# Nanobody design against ThiS

The target is the thiamine biosynthesis protein ThiS from Saprospira grandis.

Target sequence: MLQDSHTYAIKEPPKLLSSMPNAIQIFLNGQAMSCPQNYSLFQLLQQLKKENEGGLALALNQEVIPKALWANTFLKNQDQVLLITATQGG

Starting nanobody, numbered sequentially along the chain: DVQLVESGGGLVQAGGSLGLSCAASGTISSDNAMGWYRQAPGKQREMVATSNNEGTTYYADSAKGRFTISRDNAKNTVYLQMNSLKPEDTAVYYCNYLPRTGDDDWRPYWGQGTQVTVSS

The predicted pose of the binder on its target:
């Protein structure tokens, strides 16, 4: 039965993410989420509305990824993404 | 350079509690994150909890409601209070210090790790 949906305190899961074929699971700041296959780190930032925010650190599987590489670094299933904002933007 | 001193690990029965601490010393950046990661045998290292110097915290789903990260910025020290421990929390726990070293530059530092073992 569908009891698992209530454990995350969300009335409905995001339908766009759940309906994407070949979606992968990643962990953003320790929380599981679905995203499309071949998503880049930059596309993830766009989805989060943070692509223009300064002072960000992005680490992929505990390796810091420089800003110049965000658009060309692609997520894989079970990747762990850490997104940290400093005290002030850049 | 930066040095990290971890303490607080050990053996505890399921349902018990442990507190971890990690002090950073040396060249300390005012813009930084500190956090705790863990690695169980045969698994990849995973984030448990992270805190930036403004007090924003992030928790892995497995830690929410049971673990609390806190920090003392005056001592450059991060703490992890772990309650309601389960055997699946058994792992080596690593302190991470992630200072900002330039506009877009961040350089991670890692502790040596401390073993936490939760017996049933």

All structures and binding effects described here are computed predictions, and none has been measured.

## Trial 1: Y58L

What happens when leucine replaces tyrosine in the binder's CDR2?

Y58L is predicted to impair binding severely. Y58 rests against the target's N29, in a loop, and I84, in a strand. With leucine, the binder has no reliable placement on the target. Leucine is hydrophobic but shorter and lacks a flat ring, so shape may matter here. The starting design remains the incumbent, the best design so far.

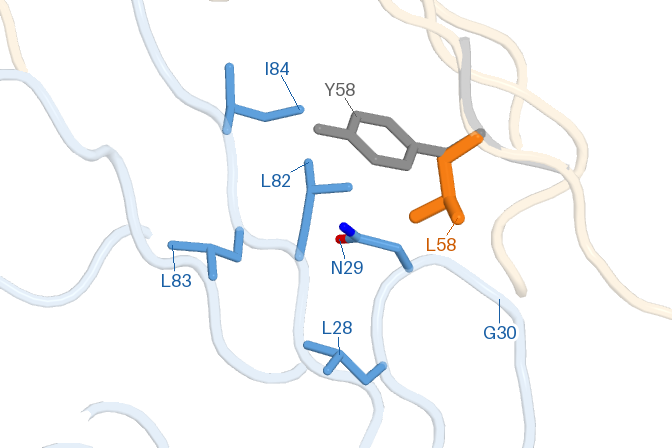
Y58L near target N29, L82 and I84, with the old side chain in gray, the new one in orange and target residues in blue. Dashes in these pictures mark polar contacts in a single prediction; the discussion ignores those that don't recur across predictions.

## Trial 2: E54I

How does the binder respond to isoleucine in place of a CDR2 glutamate?

With E54I, the modelled interaction gets much weaker. E54 lies against the target's loop residue T87, whereas the variant yields no dependable complex. A flexible, charged side chain may suit this polar neighbor better than a branched hydrocarbon does, though that contact hardly explains so large an effect. E54 stays.

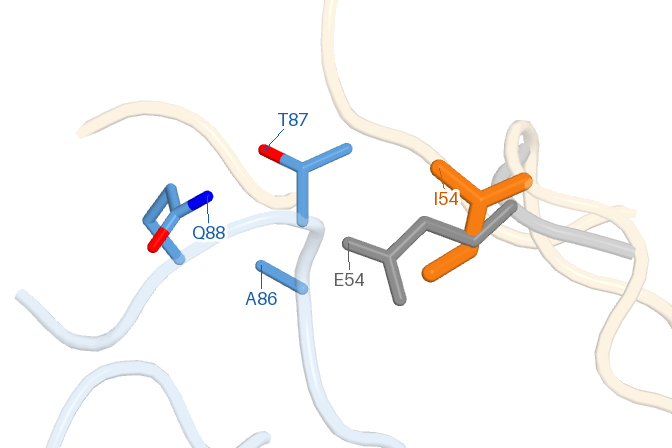
E54I beside target A86, T87 and Q88.

## Trial 3: N52T

What does exchanging asparagine for threonine do in CDR2?

N52T is predicted to improve binding. The binder's N52 only grazes target T85, while T52 settles against target I84. Threonine's methyl group offers a small nonpolar surface, which plausibly suits isoleucine better than an amide does. N52T is carried forward in the new incumbent.

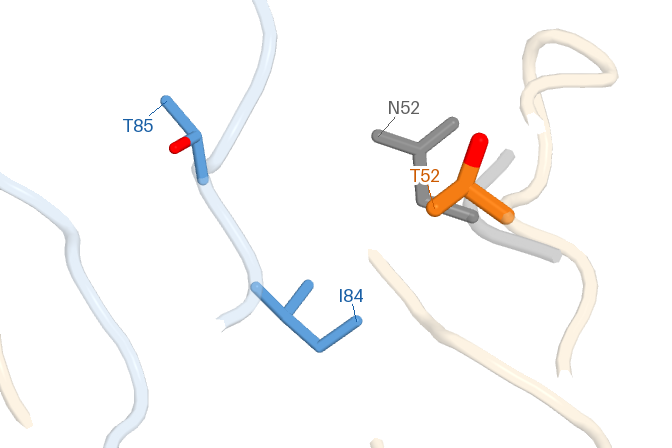
N52T with target I84 and T85.

## Trial 4: D104T

How does threonine fare in place of an aspartate in CDR3?

D104T is predicted to be strongly deleterious. D104 forms a hydrogen bond to the backbone of target G55 and a salt bridge with K67, on a target helix. The variant has no trustworthy binding arrangement. Threonine can form hydrogen bonds but has no negative charge to pair with lysine, a likely reason for the loss. The incumbent keeps D104.

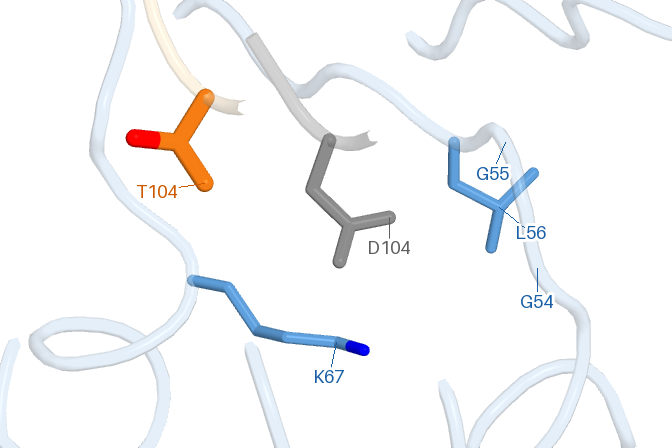
D104T with target G54, G55, L56 and K67.

## Trial 5: P108M

What follows when a CDR3 proline becomes methionine?

The modelled interaction gets stronger with P108M. Proline touches target V64, and methionine keeps that contact while also reaching target Q62. Its longer, flexible, nonpolar side chain probably covers more of this loop than the compact proline ring can. P108M joins N52T in the incumbent.

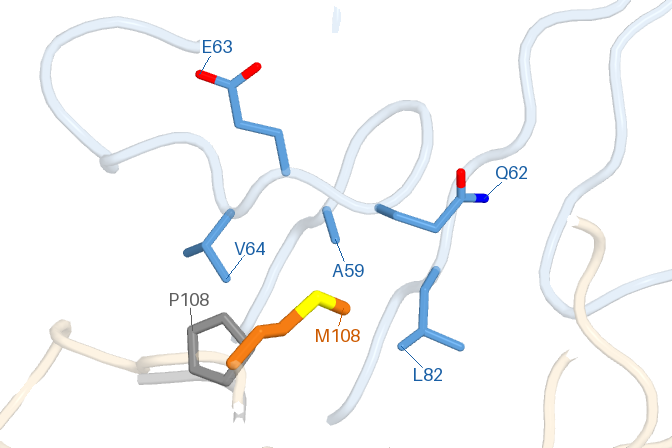
P108M among target A59, Q62, V64 and L82.

## Trial 6: Y58F

What is the effect of removing the hydroxyl from the binder's Y58?

Y58F is predicted to be neutral. Phenylalanine meets target N29 and I84 just as tyrosine does, and the binder's M108 picks up a contact with target A59. Set beside the leucine result, this suggests that the ring does the work and the hydroxyl is dispensable. With no clear gain, the incumbent retains tyrosine.

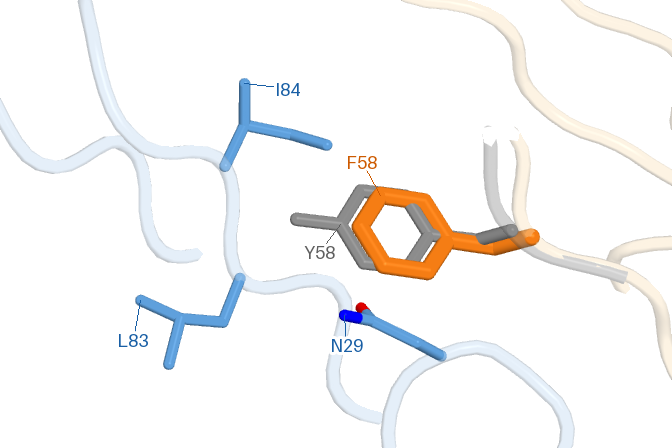
Y58F next to target N29, L83 and I84.

## Trial 7: Y58H

How does histidine behave at the same CDR2 position?

Y58H is predicted to be very harmful. The binder adopts a different pose, in which H58 lies against target F42 and hydrogen-bonds to target N52, in place of tyrosine's partners N29 and I84. Histidine is aromatic, but its smaller, more polar ring seems a poor substitute at the original site. The replacement is dropped.

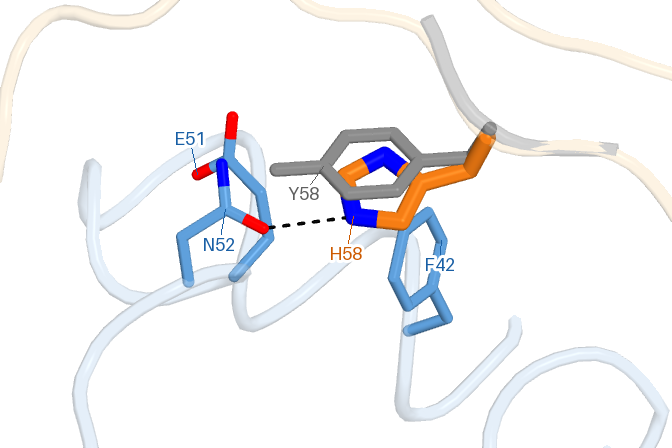
Y58H with target F42, E51 and N52.

## Trial 8: W106V

What comes of trading the CDR3 tryptophan for valine?

W106V is predicted to impair binding. W106 hydrogen-bonds to the backbone of target L56 and spreads across L56, A57, I84 and A86. Valine, much smaller and without a side-chain donor, contacts target V64 instead.

The binder's R100 and D104 gain contacts with target I84 and P66, respectively. However, D104 loses its salt bridge to target K67, R45 leaves target Q62, and M108 leaves target V64. The large indole therefore appears to support neighboring contacts as well as making its own, and W106 is retained.

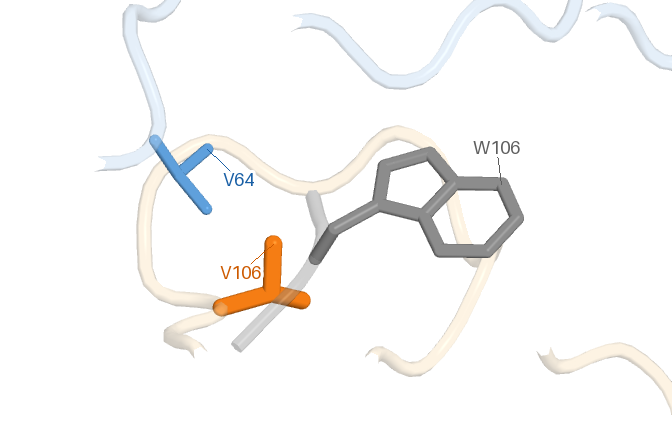
W106V and target V64.

## Trial 9: Y59W

What does a larger ring do at binder position 59, in CDR2?

Y59W is predicted to leave binding about the same. Tyrosine and tryptophan both merely skim target N29, G30 and Q31, so the extra bulk apparently finds little to engage. The binder's R45 loses its contact with target Q62, and its D61 loses a hydrogen bond to the backbone of target A32, without evident cost. The incumbent is unchanged.

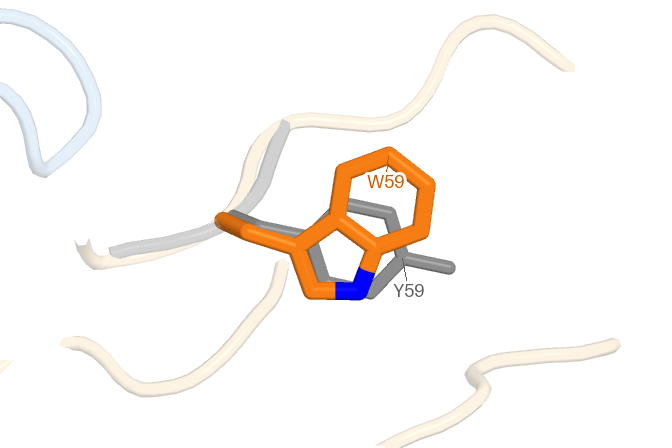
Y59W, with no target residue close enough to be drawn.

## Trial 10: Y58I

What happens with isoleucine at binder position 58?

Y58I makes the modelled interaction weaker. Isoleucine keeps tyrosine's contact with target N29 but loses the one with I84, and the binder's D61 no longer hydrogen-bonds to the backbone of target A32. A branched aliphatic side chain seems unable to span both neighbors as a benzene ring does. Y58 stays.

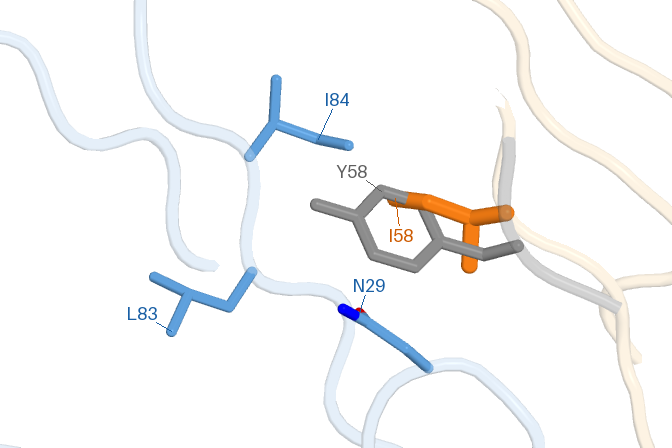
Y58I near target N29, L83 and I84.

## Trial 11: A33L

How does the design respond when a CDR1 alanine grows into leucine?

A large loss of binding is predicted for A33L. The methyl group of A33 sits directly against target I84, and with leucine no credible complex emerges. Although leucine and isoleucine are chemically compatible, there is probably too little room where binder residues already cluster around I84. The incumbent keeps alanine.

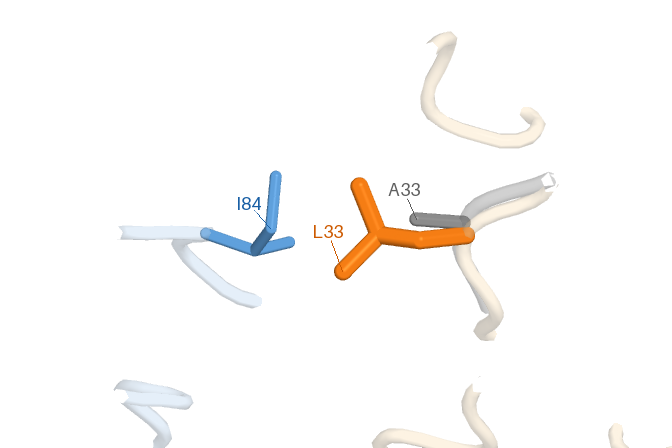
A33L beside target I84.

## Trial 12: T50A

What is the result of shortening a CDR2 threonine to alanine?

T50A is predicted to be highly deleterious. In the incumbent, T50 only brushes target L82 and I84, yet the alanine variant finds no reliable pose. Such light contacts do not explain the result. Threonine may help shape the binder's own surface, and it remains in place.

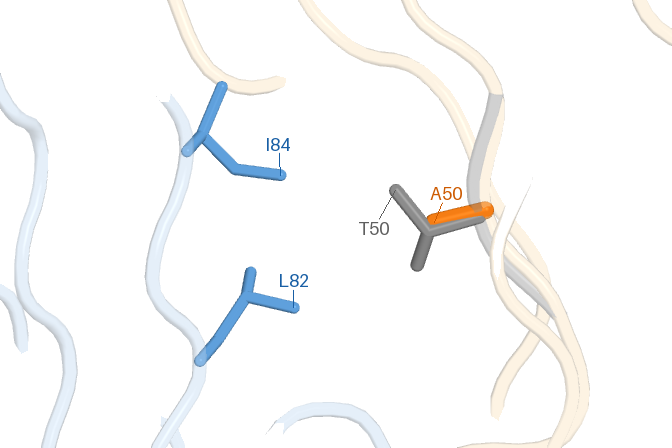
T50A with target L82 and I84.

## Trial 13: N53S

What changes when serine takes the place of the binder's N53, in CDR2?

N53S is predicted to be harmless, with no clear benefit. Asparagine makes only a glancing contact with target T87, and serine has no persistent target partner. This position seems peripheral enough to accept either small polar residue. The incumbent continues with N53.

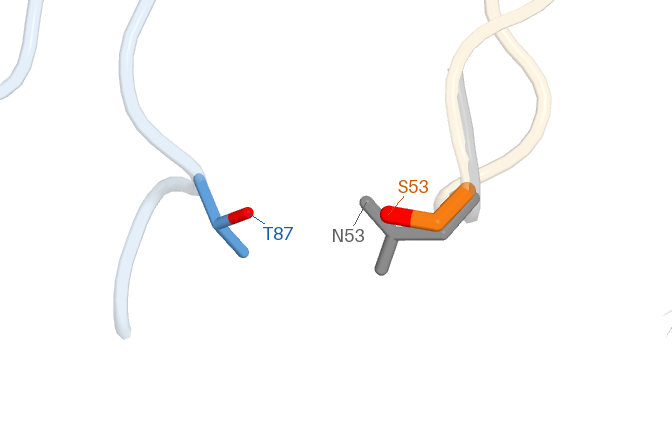
N53S near target T87.

## Trial 14: Y58E

What does a negative charge do at binder position 58?

Y58E is predicted to be harmful. The pose shifts, and glutamate hydrogen-bonds to target T85 in place of tyrosine's contacts with N29 and I84. The binder's A33 moves from target I84 to A86, and its Y37 from target Q62 to L82. Binder R45 also loses target Q62, while binder Q44 gains target F27. A carboxylate is probably ill suited to covering I84, and the new contacts do not appear to compensate. The replacement is set aside.

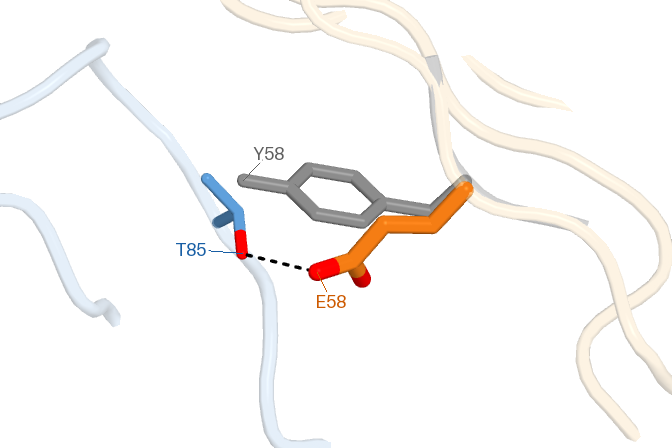
Y58E with target T85.

## Trial 15: P99A

How does alanine compare with proline at position 99 in the binder's CDR3?

P99A is predicted to be beneficial. Neither residue makes a lasting contact with the target, and the binder's R45 even loses its contact with target Q62, so the contacts do not account for the gain. One possibility is that removing proline's backbone constraint lets CDR3 settle more comfortably. The incumbent now carries N52T+P99A+P108M.

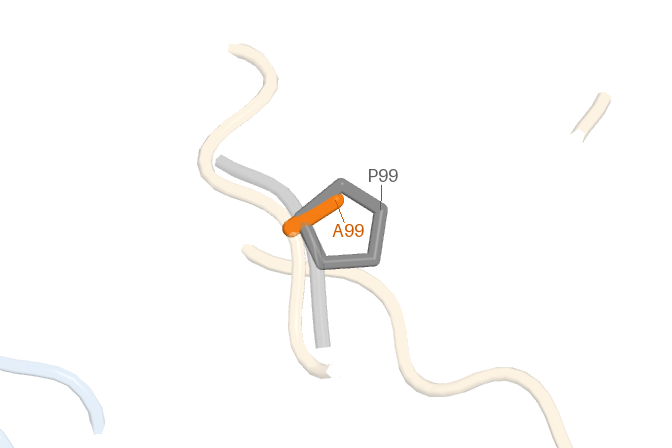
P99A, with no target residue near enough to be shown.

## Trial 16: Y58K

What does a positive charge do at binder position 58?

The modelled interaction becomes far weaker with Y58K. The binder shifts, leaving lysine against target T85, away from tyrosine's partners N29 and I84. As with glutamate, binder A33 trades target I84 for A86, Y37 trades target Q62 for L82, and Q44 meets target F27. The binder's D31 also loses target A86. Neither charge seems able to stand in for a broad hydrophobic ring, and tyrosine is kept.

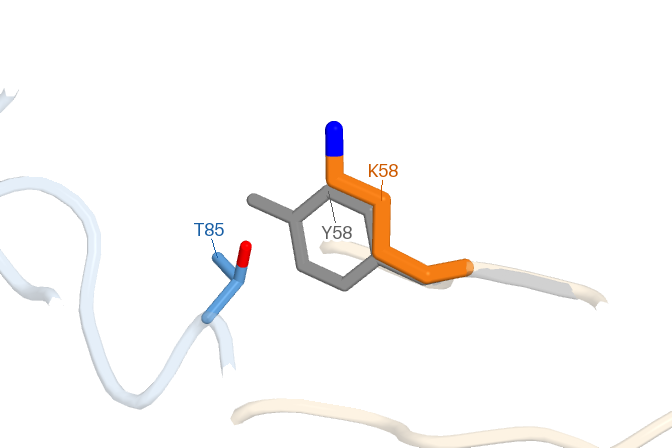
Y58K with target T85.

## Trial 17: M108P

What happens if proline returns to CDR3 position 108 in the current incumbent?

M108P is predicted to impair binding. Proline retains target V64 but gives up methionine's contact with Q62, and the binder's L98 loses its contact with target I84. This mirrors trial 5 and suggests that methionine's reach still matters with A99 present. M108 stays.

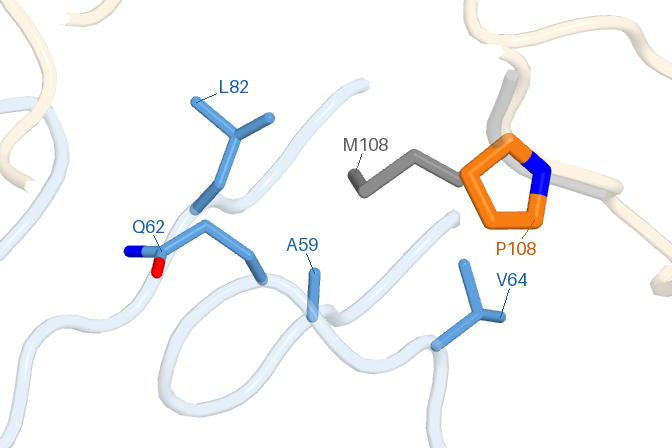
M108P among target A59, Q62, V64 and L82.

## Trial 18: Y59K

How does lysine fare at binder position 59, in CDR2?

Y59K is predicted to be neutral. Like tyrosine, lysine makes only faint contact with target N29, G30 and Q31. Since both a bigger ring and a charged chain are tolerated, this side chain probably contributes little to the interface. The incumbent stands.

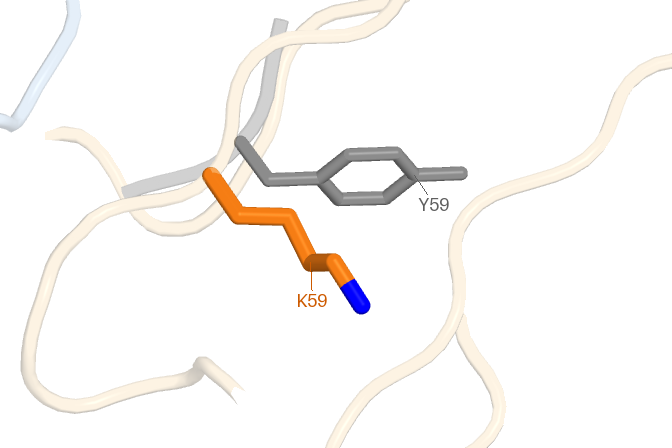
Y59K, with no target residue within drawing range.

## The final design

The best design overall is N52T+P99A+P108M. It is predicted to bind far better than the starting nanobody, and its interface is modelled with confidence.

Final sequence: DVQLVESGGGLVQAGGSLGLSCAASGTISSDNAMGWYRQAPGKQREMVATSTNEGTTYYADSAKGRFTISRDNAKNTVYLQMNSLKPEDTAVYYCNYLARTGDDDWRMYWGQGTQVTVSS

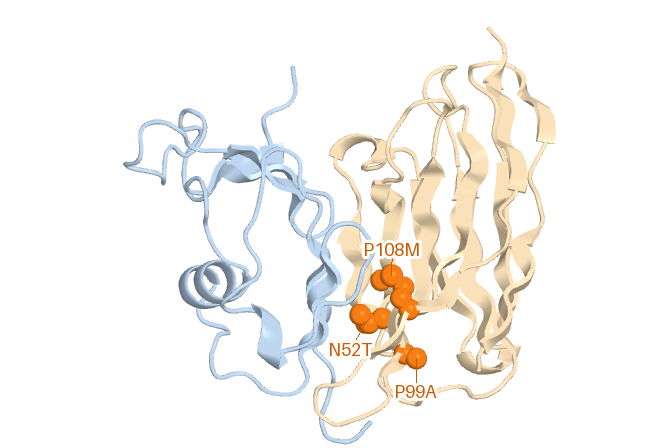
The whole final complex, with the target in pale blue, the binder in pale orange and side chains that differ from the start as orange spheres.

## What this target wants from a binder

The predictions favor close, well-fitted nonpolar contact around target I84, which the binder surrounds with A33, T52, Y58 and L98. They favor a small side chain at binder position 33, threonine at 52, and tyrosine or phenylalanine at 58, where the ring also reaches target N29.

In CDR3, they favor tryptophan at 106 to cover target L56, A57 and A86 and hydrogen-bond to the L56 backbone. Aspartate at 104 complements target K67, and methionine at 108 spans target Q62 and V64. Alanine is preferred to proline at 99, for reasons the contacts leave open.

The binder's framework also takes part, with Y37 and W110 against target Q62, R45 and M47 hydrogen-bonding to target Q80, and D61 bonding to the backbone of target G30 and A32. No trial replaces these residues, so their preferences are untested.

The predictions argue against aliphatic, charged or histidine side chains at binder position 58, added bulk at 33, a small residue at 106, loss of the charge at 104, and proline at 108. They also favor keeping T50 and E54, whose modest contacts understate the predicted cost of the replacements tried. Binder positions 53 and 59 appear tolerant, with no predicted gain from the changes tested there.